# Fitting a minibinder to a Leviviricetes coat protein

How can a small protein grip a surface that mixes oily side chains, exposed backbone and negative charge? This site on a Leviviricetes coat protein presented all three across its strands and loops. A 92-residue minibinder had to cover the nonpolar patches while offering partners to any polar groups it shielded from water.

Target sequence: MSITSPISVVIGGTTWLLNKINNDAYGSEYFGSGADSEVTMKIRHTREKALADGTSYDRHNVEIRETVYPTDTSPQLERHCYVVLRNKRNDDKTAVVDTWEGLVDFLTDAHLADLAAWVN

Starting binder: GKSEELAKKLGLKEIPHSELKKSEPNPNAIPVEKGKYKAILQQLGNNFYLRIYDINSSGKVRIFEGDEKKFKELYEKFSKKEISDEDIKLLQ

Computed backbone of the complex, before any changes:
């Protein structure tokens, strides 16, 4: 089972549909292009090296990147955001997801604007 | 000139950025990187474009317009990563 392509994201009121353009057993890449910019989403899963006590964590990286195309007067500009979600191998996945949802829910429009303004 | 003649052979016409028909983003797009260049096949509305620019510089994006048949031919090459030296000559 995989995330259904295309995926849909809304950026600044514009809906982007991103097609899967690459994948392997541990990740995928999605891409869409507009007149002035492009958007990529990358999903990657990795298993972290076990700690000395045998504890092991899995990592799930989700990255969105908008690349504004260069013009005669402006260089390429990138805007990106990524999340690294970690869980102990064999932990209760429902409890793990609940914890992740806590952070996701905190990232409201107002709090994202605060972060961009260096508020903590 | 020479680049225009080669583009015409391939069914492509270089256009300035100002002639690009702006539409909502379209998922029917595929990028390929070859050397220092990035090439992007994209559909915007009913129009089909190839963009080419240098990955590592603020250089000018070259834009080519083509018909749907040529777009689909290039899309298949891009999907299979079968980019020839002649295909790359559009980067010059």

None of these binders was made or assayed, and every structure and outcome was computed.

In the starting model, a binder loop running from L20 to P27 lay against the target's strands and the loop holding target A35 and D36. The binder's own strands covered target I21, F31 and Y69. Each candidate added binder mutations to the best design so far and was compared with it.

## Candidate 1: N26S, A29H, P31L, K38A

This combination scored below the starting design and yielded no reliable pose. Binder N26 had made a backbone hydrogen bond with target S33, while A29 and P31, in the binder's first strand, had rested on target F31. Larger residues may have crowded that ring, and K38A removed the charge that paired with target E38.

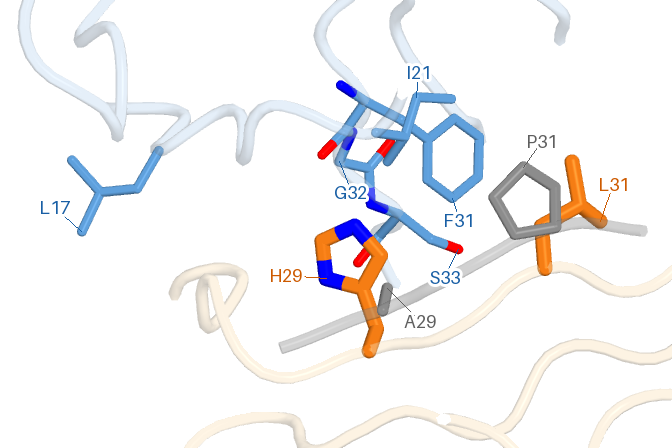
Binder A29H and P31L near target I21 and F31, with old side chains gray, new ones orange and target residues blue. The close-ups each come from a single predicted structure, whose polar contacts are dashed; the text goes by what most predictions agree on, which may be fewer bonds.

## Candidate 2: P31R, K38N, R51K, V61E

Predicted binding was reduced, and the binder could not be placed with confidence. P31R and V61E put charges where nonpolar side chains had met target I21, F31 and P70, which was probably costly. K38N gave up the salt bridge to target E38, and R51K shortened the residue that had hydrogen-bonded to the backbone of target A35.

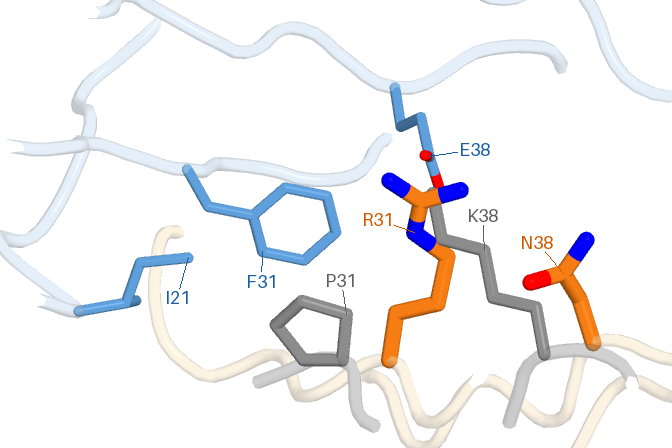
Binder P31R and K38N beside target I21, F31 and E38.

## Candidate 3: P31F, R51Q, G59N, V61W

These mutations also scored below the start, with an uncertain pose. Bulky rings may have fitted poorly where binder P31 had met target I21 and F31, and binder V61 had met target P70. R51Q removed a long side chain from beside target Y69, whereas binder G59 had only grazed the surface.

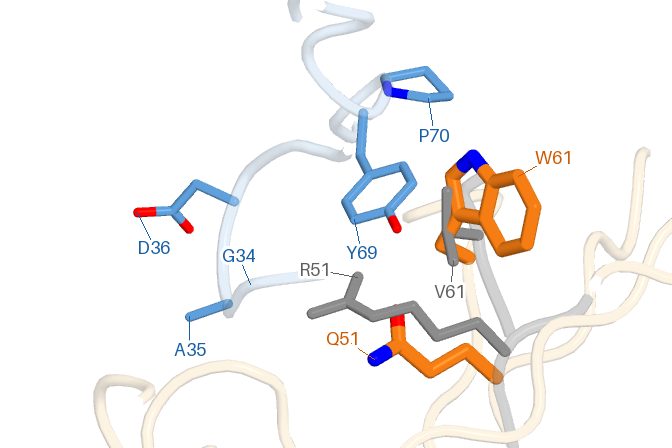
Binder R51Q and V61W, overlaid on the earlier pose, near target A35, Y69 and P70.

## Candidate 4: H17R, I40V, N46D, S58G

Predicted binding improved, and all four mutations were carried forward. In a binder loop, H17 had only brushed target A35 and D36. Arginine, longer and reliably positive, formed a salt bridge with target D36 and lay against target T71. I40V kept contact with target F31 but lost Y69, S58G loosened contact with target P75, and binder position 46 had no steady partner. The new charge pair was a plausible source of the gain, although H17R was never tried alone.

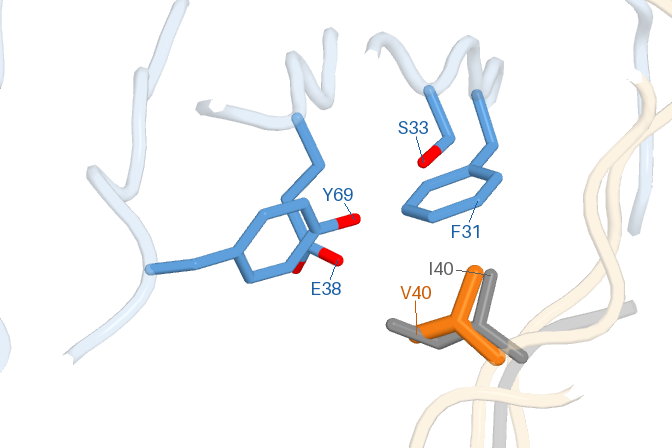
Binder I40V among target F31, S33, E38 and Y69.

## Candidate 5: K22H, P27Q, Q42Y, I55N

This set scored far below candidate 4 and gave no dependable pose. Histidine, mostly neutral, was unlikely to preserve binder K22's salt bridge with target D36. Tyrosine probably could not reproduce binder Q42's hydrogen bonds to target S33 and G34. The other mutations altered binder P27, which had rested on target L17, and binder I55, which had a backbone hydrogen bond to target Q76.

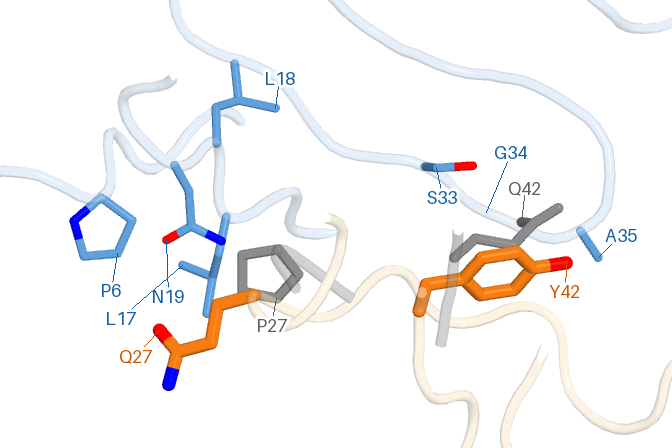
Binder P27Q and Q42Y near target L17, N19, S33 and G34.

## Candidate 6: P27S, P31N, L44N, R51Q

Predicted binding was sharply reduced, leaving the new contacts unresolved. Binder P27, P31 and L44 had supplied nonpolar surface against target L17, F31 and A35, respectively. Small polar replacements probably covered these patches poorly, while R51Q put the hydrogen bond to target A35 at risk.

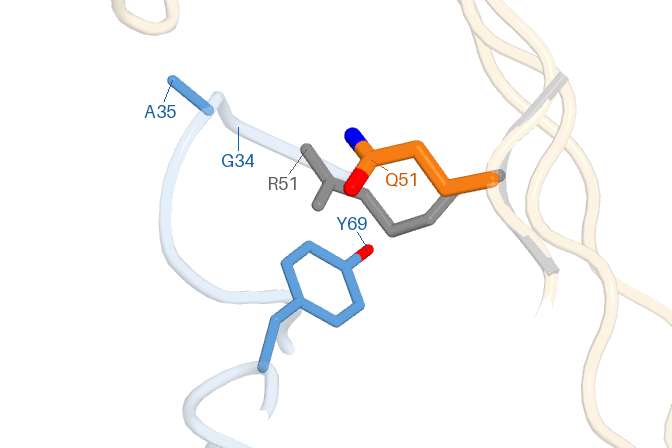
Binder R51Q, superimposed on the earlier pose, beside target G34, A35 and Y69.

## Candidate 7: K38R, G59S, K60G, V61F

Predicted binding was essentially unchanged, so candidate 4 remained the best design so far. K38R preserved the salt bridge to target E38, and V61F preserved packing against target P70. Neither new residue at binder positions 59 and 60 engaged the target steadily. Keeping the same kind of chemistry at the contacts apparently made the changes tolerable.

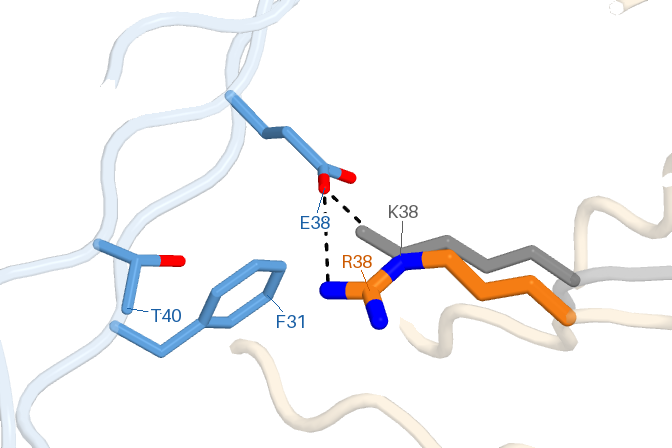
Binder K38R with target F31, E38 and T40.

## Candidate 8: L6Y, L41I, D54N, N56K

This candidate scored above candidate 4 and became the best design so far. The mutations lay in a helix, two strands and a loop, and none made steady target contact before or after. Elsewhere, binder P27 gained packing against target L18 and binder I30 against target I21, while binder R17 lost its contact with target T71. A subtle adjustment of the fold was possible, but the contacts did not establish a cause.

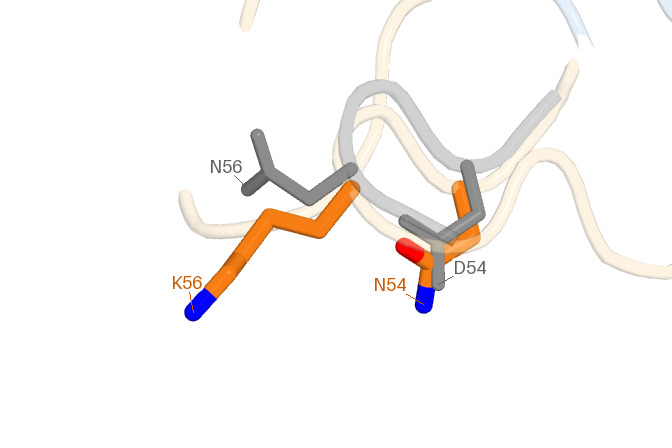
Binder D54N and N56K, with no target residue close enough to draw.

## Candidate 9: K22L, P27D, I30E, R51E

These changes scored far below candidate 8, and no trustworthy pose emerged. K22L removed a positive partner for target D36. The others placed carboxylates where the binder had covered target L17, I21 and Y69. Burying such groups is expensive, and the added negative charge may also have repelled target D36 and E38.

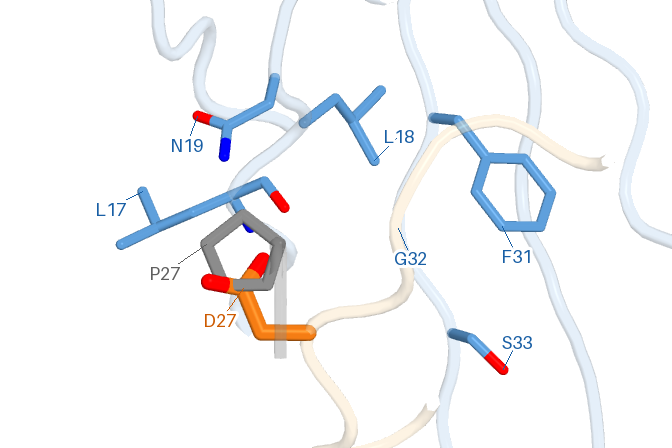
Binder P27D, laid onto the earlier pose, near target L17, L18 and N19.

## Candidate 10: N26K, N28E, L44V, K81V

A large reduction in predicted binding followed, with the pose in doubt. Binder N26 had bonded to target S33 backbone to backbone, so any effect of N26K may have come through loop shape. L44V shortened a side chain that had reached target G34 and A35. Binder N28 had only skimmed target N19, and binder K81 had no steady contact.

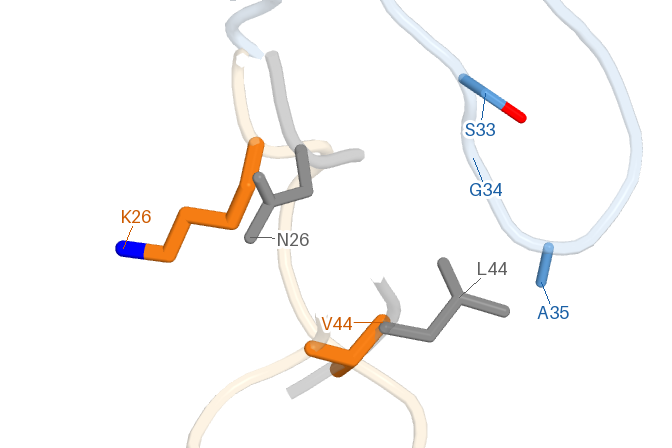
Binder N26K and L44V beside target S33, G34 and A35.

## Candidate 11: L20V, K38P, Q42R, R51E

The result scored far below the best design so far and lacked a reliable pose. K38P removed the charge facing target E38 and put proline, which has no backbone NH, into a strand. Q42R and R51E replaced hydrogen-bond partners of the target's S33 to A35 stretch, and L20V trimmed a side chain touching target A35. Any of these could have contributed.

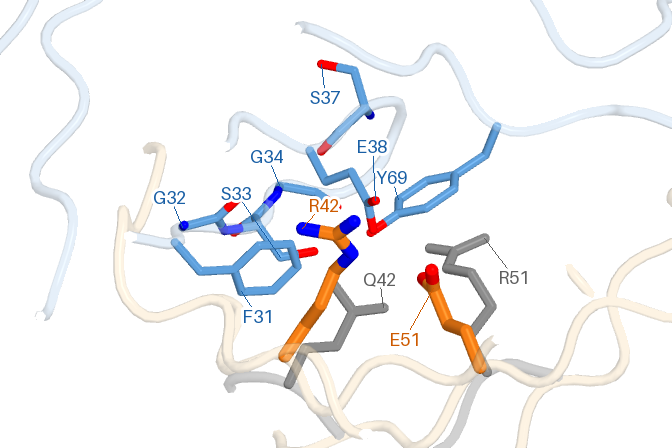
Binder Q42R and R51E, overlaid on the earlier pose, near target S33, G34, E38 and Y69.

## Candidate 12: L20F, P25G, P27I, G59D

Predicted binding was greatly reduced, and the binder's placement was uncertain. Binder P25 had rested on target T14 and W16, and binder P27 on target L17, L18 and N19. Because proline restricts the backbone, replacing both may have loosened the loop as well as its packing. L20F added bulk near target A35, while G59D changed a position without steady contact.

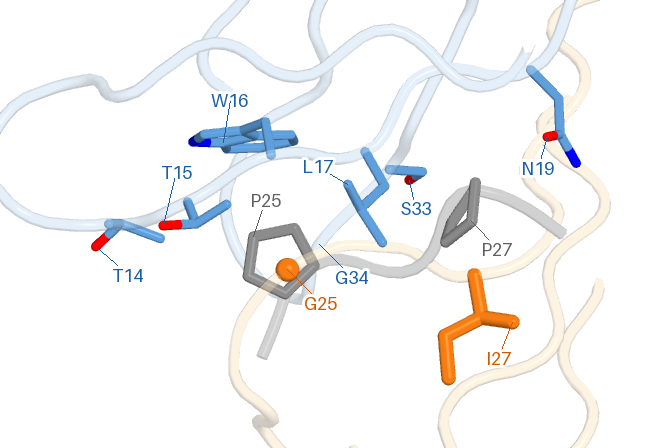
Binder P27I and P25G, placed on the earlier pose, near target T14, W16, L17 and N19.

## Candidate 13: I30E, K38R, L44V, Y53W

Together these scored far below candidate 8. I30E reduced packing against target I21 to a glancing touch, and L44V lost target G34 and A35. K38R kept its salt bridge, and Y53W kept contacts with target Y69, P70 and Q76. Elsewhere, binder R17 regained target T71 and binder P27 lost target L18. Lost nonpolar packing seemed the likeliest explanation.

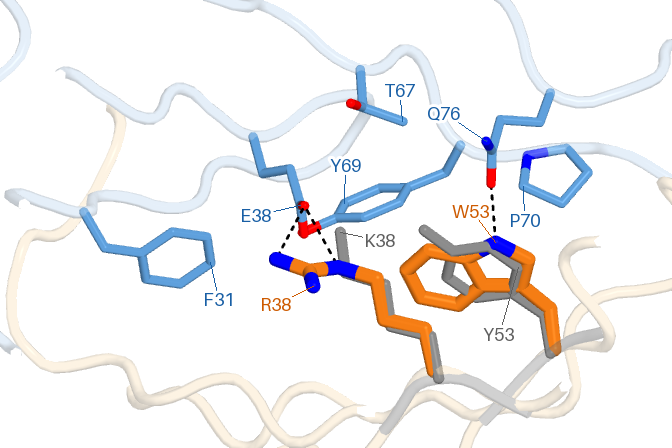
Binder Y53W and K38R with target E38, Y69, P70 and Q76.

## Candidate 14: Y53H, I55P, V61A, K81R

Here predicted binding was reduced by a wide margin. In the binder's third strand, Y53H retained target Y69 but lost target P70 and the hydrogen bond to target Q76. V61A also withdrew from target P70, and binder P27 lost target L18. Binder P55 gained a backbone hydrogen bond to target Q76, binder K60 paired with target D72, and binder R81 grazed target I21 and N22. These gains apparently could not make up for uncovering target P70.

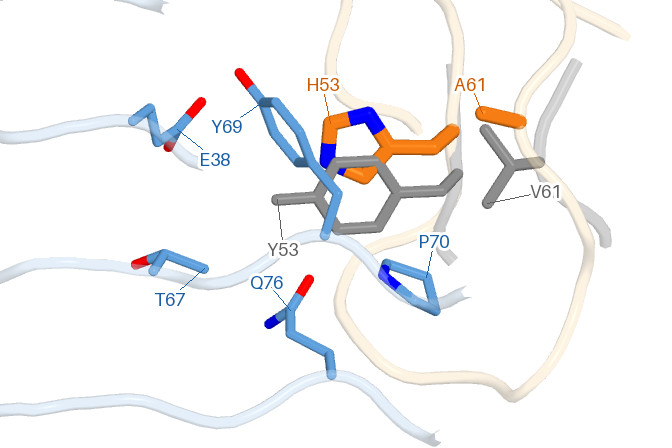
Binder Y53H and V61A near target Y69, P70 and Q76.

## Candidate 15: R17Q, L44F

This pair scored far below candidate 8. Neutral glutamine lost the salt bridge to target D36, consistent with a useful role for binder R17. Phenylalanine still lay against target G34 and A35, but its bulk may have shifted the binder, since contacts with target L18, I21 and Q76 were lost elsewhere. The two effects could not be separated.

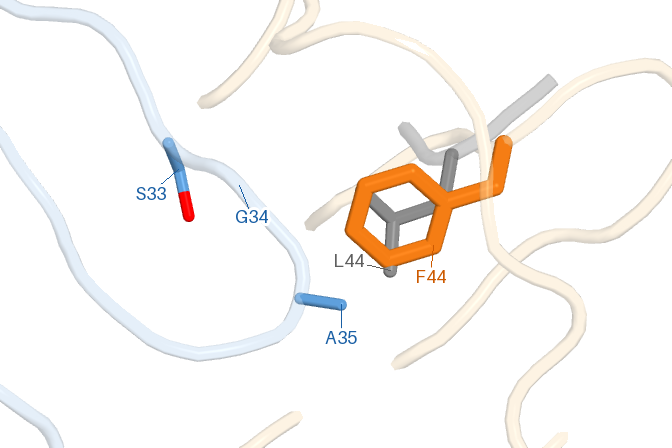
Binder L44F against target S33, G34 and A35.

## Candidate 16: F64Y, D85E

Predicted binding improved over candidate 8, and both mutations were kept. F64Y added a hydroxyl in the binder's fourth strand, and D85E lengthened an acidic side chain in its third helix. Neither position touched the target steadily, so the contacts left the gain unexplained.

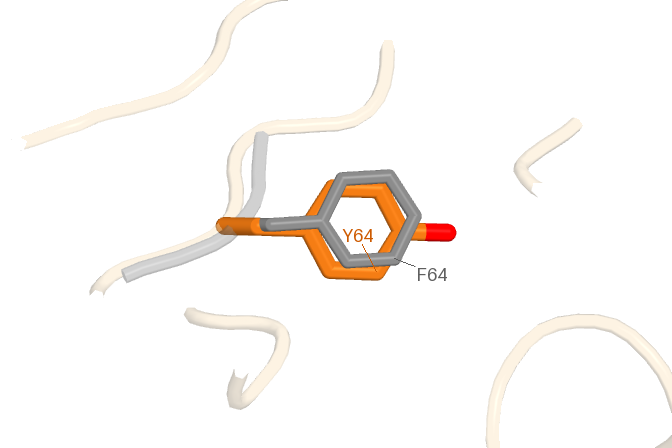
Binder F64Y, with no target residue within drawing range.

## Candidate 17: K2E, E14L, S23A, G66A

This set scored above candidate 16 and was retained. K2E lay in the binder's first helix, E14L and S23A in loops, and G66A in its fourth strand, all without steady target contact. Binder K22 recovered its earlier packing against target A35. The mutations may have steadied the fold, though the contacts could not show this.

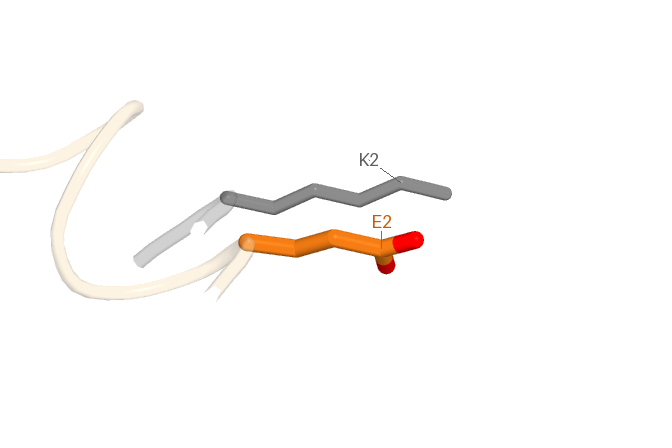
Binder K2E, with no target residue near enough to show.

## What the predictions favored

Candidate 17 was the best design overall, combining the mutations of candidates 4, 8, 16 and 17. It scored far above the start, and its interface was predicted with confidence.

Final binder: GESEEYAKKLGLKLIPRSELKKAEPNPNAIPVEKGKYKAVIQQLGDNFYLRIYNIKSGGKVRIYEADEKKFKELYEKFSKKEISEEDIKLLQ

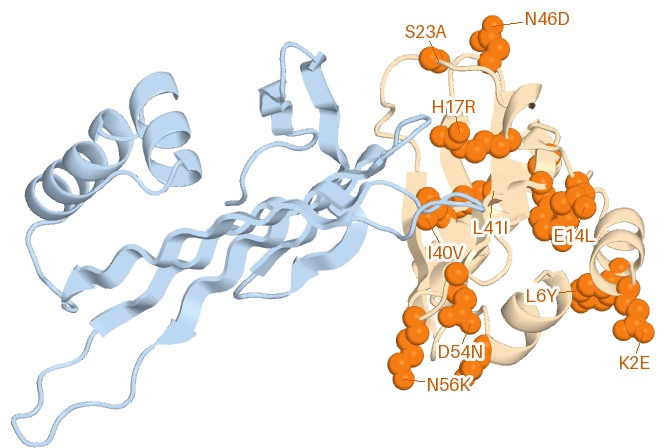
The final complex, with the target pale blue, the binder pale orange and side chains that differ from the start as orange spheres.

Because mutations came in groups, the preferences of single positions remained inferences. The predictions favored positive side chains opposite the target's acids: binder R17 and K22 at target D36, and lysine or arginine at binder position 38 for target E38. They also favored keeping the hydrogen bonds from binder Q42, R51 and the N26 backbone to the target's S33 to A35 stretch.

Around these polar contacts, the better designs kept close nonpolar packing. Binder P25 and P27 lay along target residues from T14 to N19, binder A29, I30, P31 and V40 covered target I21 and F31, and binder L20 and L44 met target A35. An aromatic residue at binder position 53, tyrosine in the best design, and a nonpolar one at least as large as valine at 61 covered target Y69 and P70.

Changes away from the interface were also worth exploring for predicted binding. The predictions argued against combinations that put acids or small polar residues on the nonpolar patches, removed the salt bridges, replaced the binder's interface prolines or resized its L44.